The surface this nanobody covers on its target, a 1,4-alpha-glucan branching enzyme from Actinomadura (possibly just one domain of it), is made of a helix end, neighbouring strands and a loop rich in glycine. Several acidic side chains lie across it.

Target sequence: MGESQRRPVQGEHRYEQEVGSAREHEERPGRSLVTTDHEAIRRWADERGAEPSTVPGSDYGGRPGRLLFDFPGYGGERLEHISWDDWFRTFDERGLNFIYQEHRKDGSQSNFFQLENPHGGDGG

Starting nanobody: QLQLVESGGGLVQAGGSLRLSCTASGSTARMGWFRQGPGKEREFVAVIRLRDGNIYYVDSVKGRFTISRDNAKNTLYLQMNSLKSEDTAVYYCAAEEGYSSRKYYWGKGTRVTVSS

Folding the sequences together gives this model.
Amino acid sequence: MGESQRRPVQGEHRYEQEVGSAREHEERPGRSLVTTDHEAIRRWADERGAEPSTVPGSDYGGRPGRLLFDFPGYGGERLEHISWDDWFRTFDERGLNFIYQEHRKDGSQSNFFQLENPHGGDGG
Amino acid sequence: QLQLVESGGGLVQAGGSLRLSCTASGSTARMGWFRQGPGKEREFVAVIRLRDGNIYYVDSVKGRFTISRDNAKNTLYLQMNSLKSEDTAVYYCAAEEGYSSRKYYWGKGTRVTVSS
Repeated sequence: MGESQRRPVQGEHRYEQEVGSAREHEERPGRSLVTTDHEAIRRWADERGAEPSTVPGSDYGGRPGRLLFDFPGYGGERLEHISWDDWFRTFDERGLNFIYQEHRKDGSQSNFFQLENPHGGDGG
Repeated sequence: QLQLVESGGGLVQAGGSLRLSCTASGSTARMGWFRQGPGKEREFVAVIRLRDGNIYYVDSVKGRFTISRDNAKNTLYLQMNSLKSEDTAVYYCAAEEGYSSRKYYWGKGTRVTVSS
């Protein structure tokens, strides 16, 4: 049995609250959070009914393109749903941070997230 | 065009219960509930994915709300128990018609008012 793949948040995050586990939450509504913890990301997505997704990328081997989430009630762009395993493997391989918000300042649920590449280049 | 008809809203005292219903006119990939409280953005409440029956809830309603479906009637239910004043909102049924089409349809909403 393998241990969960946990890597530390990369880079300096002056304005974000660092989250290390799914049990940690925003210290106040409106806070920007940052994590690489897979369980924290999955819980955040599940609480929004969101499914791990990608935009089909330039790779021809079935590898995920840009990482995204498919939120219910938001149509539009073509998205491809992928497994959490593929989403997290890609997330970790690209060295990404997950910047997100749990609630807006008014207490309403937020769907805001950003995949940050601390070493430059494209997120996701 | 997929049509969604909600019912079951009303005025209820805190601690009480309501059951919302939503009937869809055709096949759906996902069905769920959203709500919009006074002066707030519409927020996710619960969704069921019909392919595998997976159910997701916003954390604030877990243990109090139960989503269920009657496939024969093409009807989605939301059983809301232990209602709180912060549950006051217009509740909208939403459905995704097809996975590849990414079309979402919305009901007109049903108002739930929880008085203290």

Residues are numbered sequentially along each chain, not by an antibody scheme. All structures and binding effects here are predictions, and none is an experimental result. Each step makes one or more replacements in the incumbent, the best design so far, and is judged against it.

The first step is R30→Y. The binder's arginine forms salt bridges with target E51 and D70 and rests against P72. The replacement is predicted to be harmful. No reliable pose emerges, but a neutral ring presumably cannot stand in for a positive charge between two acids.

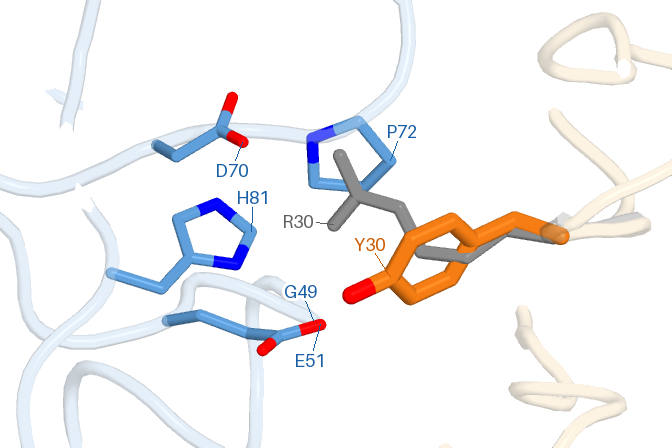
R30→Y, with the old side chain gray, the new one orange, and target G49, E51, D70, P72 and H81 blue. Dashes in these pictures mark polar contacts in a single prediction; a bond that most other predictions lack is treated as absent in the text.

R30→M exchanges the same salt-bridging arginine for a flexible, uncharged chain. This variant is predicted to bind far more weakly. Its placement is uncertain, though the result suggests that length and flexibility alone are not enough.

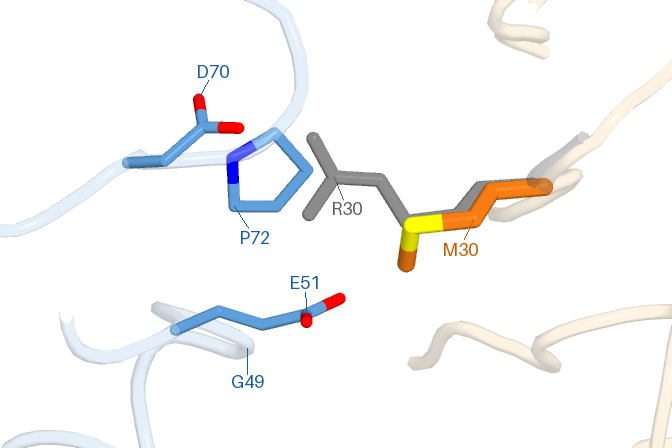
R30→M beside target G49, E51, D70 and P72.

R30→W puts a broad ring where arginine meets the two acids and the proline. It is predicted to destabilize the complex severely, again with no dependable pose. Lost charge is the likely common cause, and R30 stays.

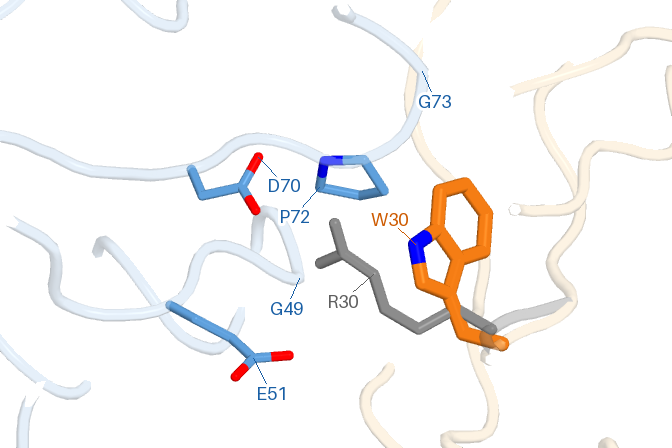
R30→W beside target E51, D70, P72 and G73.

D52→S replaces a binder aspartate that has no steady contact with the target. The change is predicted to be helpful and enters the incumbent. Serine makes no steady contact either, but binder R49 gains a salt bridge to target D70 and hydrogen bonds to the backbones of G49 and D70. Binder E96 no longer sits near D70, and binder Y99 leaves target H81. Removing a negative charge probably eases the approach to an acidic surface.

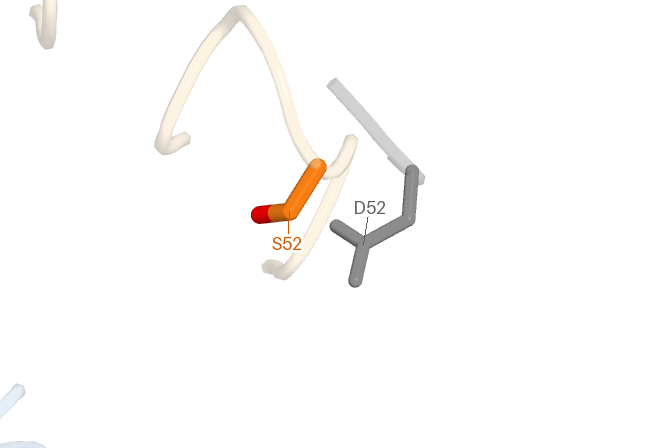
D52→S, with no target residue near enough to draw.

Y104→Q alters a binder tyrosine that lies along target P72, G73 and Y74 and hydrogen-bonds to the G73 backbone. Much weaker binding is predicted, and the nanobody cannot be placed with confidence. Glycine leaves a loop's backbone exposed, and glutamine probably covers it less well than a flat ring.

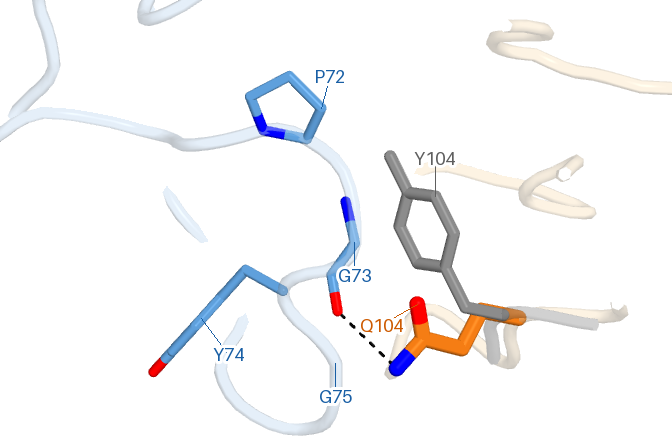
Y104→Q at target P72, G73, Y74 and G75.

In N54→K, the outgoing asparagine hydrogen-bonds to target E51. The replacement is predicted to be harmless but no gain, so it is not kept. Lysine only grazes E51, binder R49 loses its hydrogen bonds to the target backbone, and binder E41 nears the like-charged target D106. These costs may cancel any benefit of the added charge.

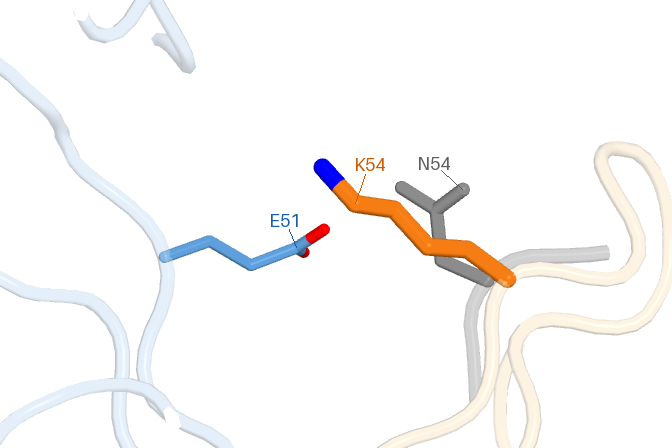
N54→K beside target E51.

Y104→F removes just the hydroxyl from the tyrosine on the target's P72–Y74 loop. This is predicted to destabilize the complex. The ring still meets P72 and G73 but loses Y74 and the hydrogen bond, which a new contact between binder R102 and target R78 apparently does not repay.

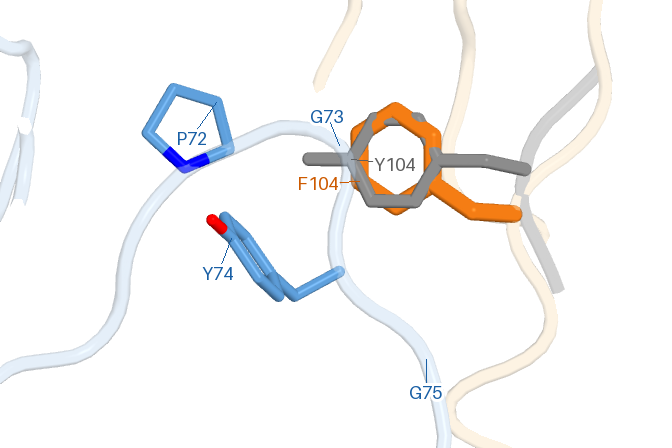
Y104→F at target P72, G73, Y74 and G75.

With Y104→L, that loop-covering ring gives way to a branched aliphatic chain. The variant is predicted to bind more weakly. Leucine touches target G73 and Y74 but lacks the P72 contact and the hydrogen bond, so hydrophobic bulk seems to do only part of tyrosine's job.

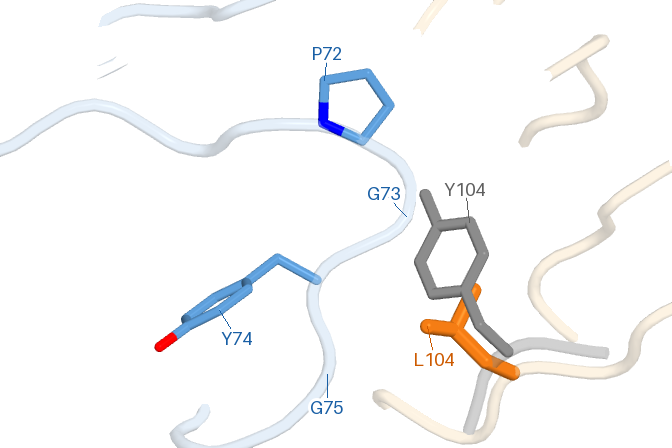
Y104→L at target P72, G73, Y74 and G75.

The next step pairs Y56→V with Y104→S. Binder Y56 lies against target D46, G49 and E51 and hydrogen-bonds to E51, while Y104 covers the loop. Together the replacements are predicted to be very harmful, and no trustworthy pose results. Shrinking both rings probably strips away much of the packing, though neither can be blamed separately.

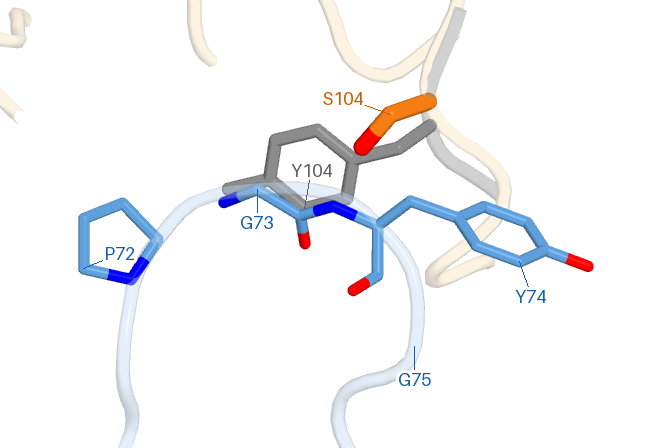
Y104→S at target P72, G73, Y74 and G75.

Y56→F keeps the ring that lies against the target's helix end and deletes the hydroxyl available to E51. Predicted binding is far weaker. Without a reliable pose the reason is tentative, but so small a change points to an important hydrogen bond.

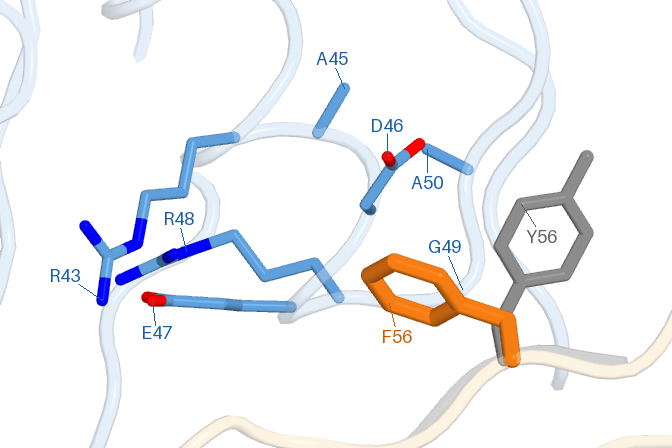
Y56→F near target D46, E47, R48 and G49.

Y56→W and Y104→R together replace the tyrosines at the helix end and the loop with other large residues. The pair is predicted to destabilize the complex greatly, leaving the pose unresolved. The two effects cannot be separated, but size alone seems not to reproduce the tyrosines' fit.

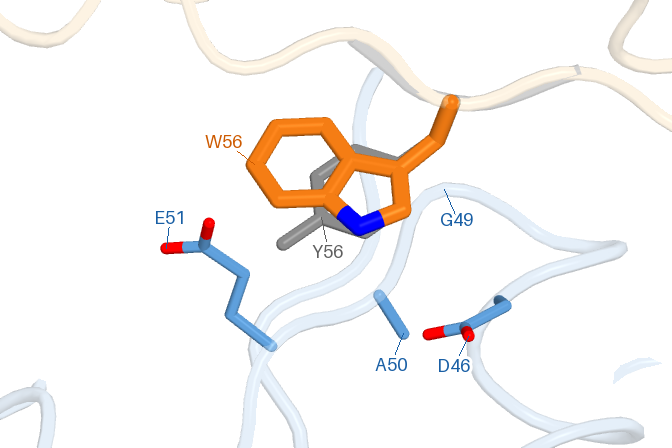
Y56→W near target D46, G49, A50 and E51.

R49→N comes with S100→G. Binder R49 forms salt bridges with target E51 and D70 and bonds to the G49 and D70 backbones, whereas binder S100 has no steady partner. The pair is predicted to stabilize the complex, and both are carried forward.

N49 hydrogen-bonds to target E51, and G100 brushes target R78. Binder R30 gains a bond to the target's D70 backbone, and binder R102 settles against target G76 and E77. A smaller residue at 49 may give R30 room, or glycine may relax the binder's loop; this step cannot say which matters. Giving up salt bridges need not be costly when a neighbour serves the same acidic patch.

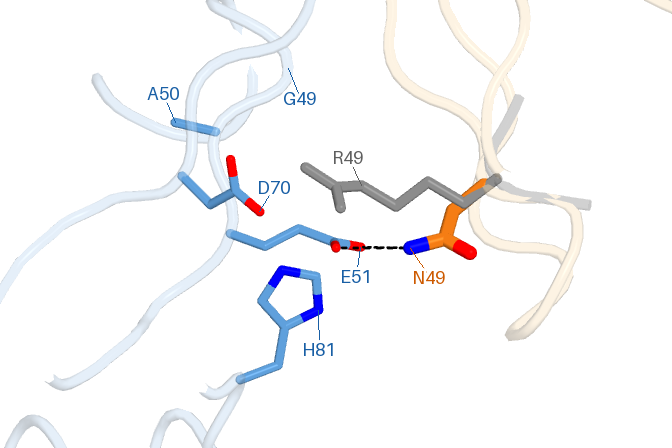
R49→N among target G49, A50, E51, D70 and H81.

G100→P swaps the glycine that skims target R78 for a rigid residue. The predicted effect is neutral, and glycine stays. Proline has no steady contact; binder R30 gains packing against target P72 while binder R102 loses it against E77 and R78, perhaps an even trade.

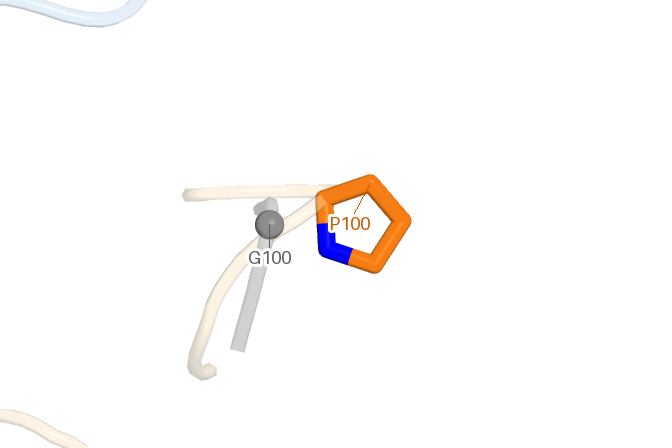
G100→P, with no target residue near enough to draw.

G98→L adds a side chain where the binder has no steady target contact. The variant is predicted to bind more tightly and becomes the incumbent. Leucine finds no partner either, but binder R102 gains a backbone-to-backbone hydrogen bond with target G76. The benefit may be indirect, through the shape of the binder's loop.

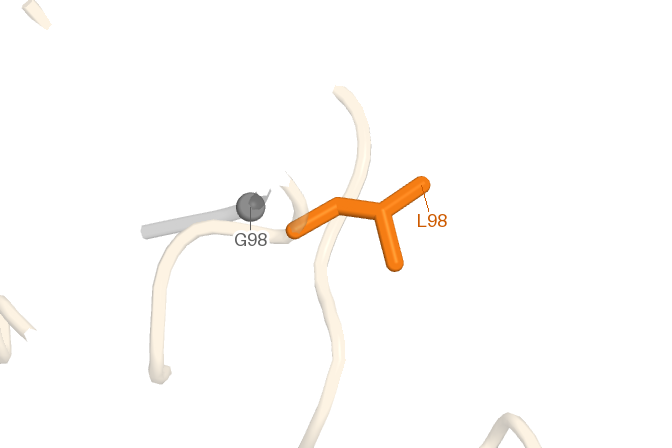
G98→L, with no target residue near enough to draw.

S52→D restores the original aspartate in place of a serine that now lightly touches target E51. The reversal is predicted to be harmful. It sets a negative charge close to E51, supporting the inference that repulsion matters here.

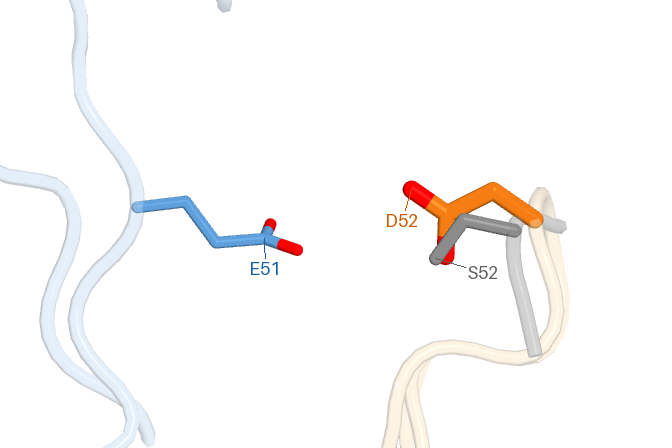
S52→D beside target E51.

V47→M lengthens a binder side chain that rests on target P72. Predicted binding is essentially unchanged, so valine remains. Methionine keeps the P72 contact. Binder R30 regains a salt bridge to target E51 as binder Y104 loses its bond to G73, changes that may offset each other.

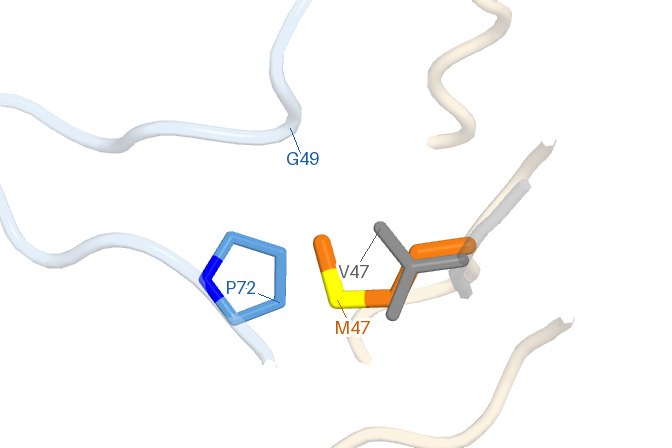
V47→M beside target G49 and P72.

R30→I replaces the arginine that now holds target D70 by both side chain and backbone and leans on P72. Weaker binding is predicted. The nanobody takes a different pose, with isoleucine just skirting target E26, E27, R28 and P29, which suggests that R30 helps to locate the binder.

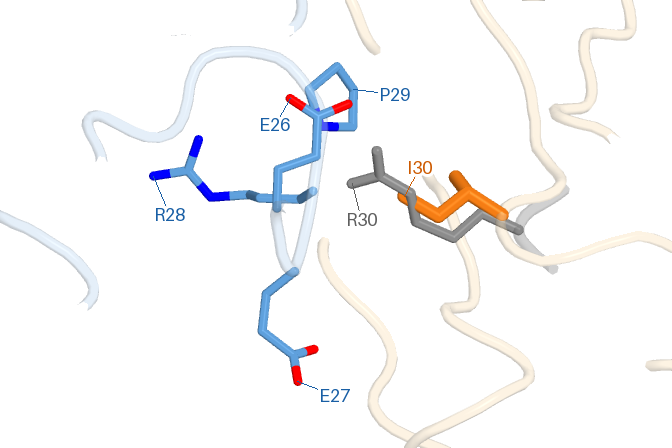
R30→I near target E26, E27, R28 and P29.

V47→W puts a much larger residue in place of the valine on target P72. It is predicted to be harmless, with no advantage, and is not adopted. Tryptophan still meets P72, and binder R30 and N49 gain contacts with target E51. Against that, binder F34 and W106 leave target G73, binder R102 loses its bond to G76, and binder K62 nears the like-charged target R43. Gains and losses appear to balance.

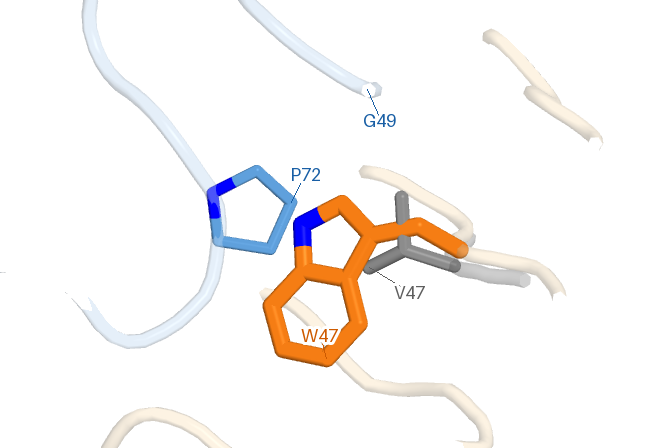
V47→W beside target G49 and P72.

The best design overall carries R49→N, D52→S, G98→L and S100→G. It has a confidently modelled interface and is predicted to bind far more tightly than the start.

Final nanobody: QLQLVESGGGLVQAGGSLRLSCTASGSTARMGWFRQGPGKEREFVAVINLRSGNIYYVDSVKGRFTISRDNAKNTLYLQMNSLKSEDTAVYYCAAEELYGSRKYYWGKGTRVTVSS

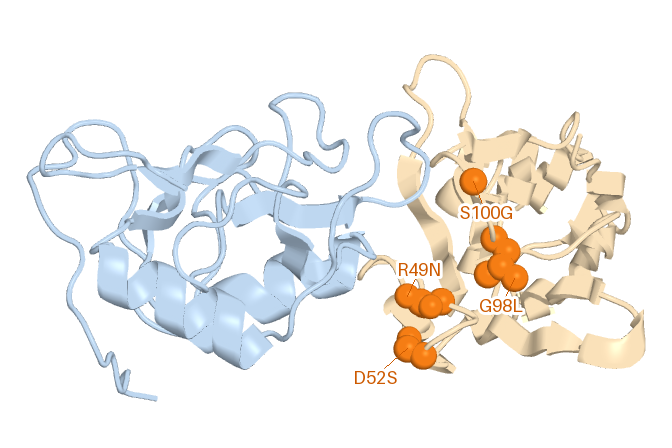
The final complex, with the target pale blue, the binder pale orange and side chains that differ from the start as orange spheres.

For this target, the predictions favor positive charge aimed at D70, supplied by binder R30 and R102, and aromatic cover for the P72–Y74 loop, supplied by binder Y104 with F34, F44 and W106. Of these, only R30 and Y104 are tested by replacement, and no alternative tried matches either. Binder position 56 also favors tyrosine, probably because it both packs at the helix end and hydrogen-bonds to target E51.

Around that core, the predictions favor a neutral serine at binder position 52, leucine at 98, and asparagine at 49 together with glycine at 100. Position 47 accepts larger hydrophobic residues without gain, and extra positive charge at 54 brings no advantage. They argue against an acid at 52, near target E51, an uncharged residue at 30, and the loss of even the hydroxyl from the tyrosines at 56 and 104.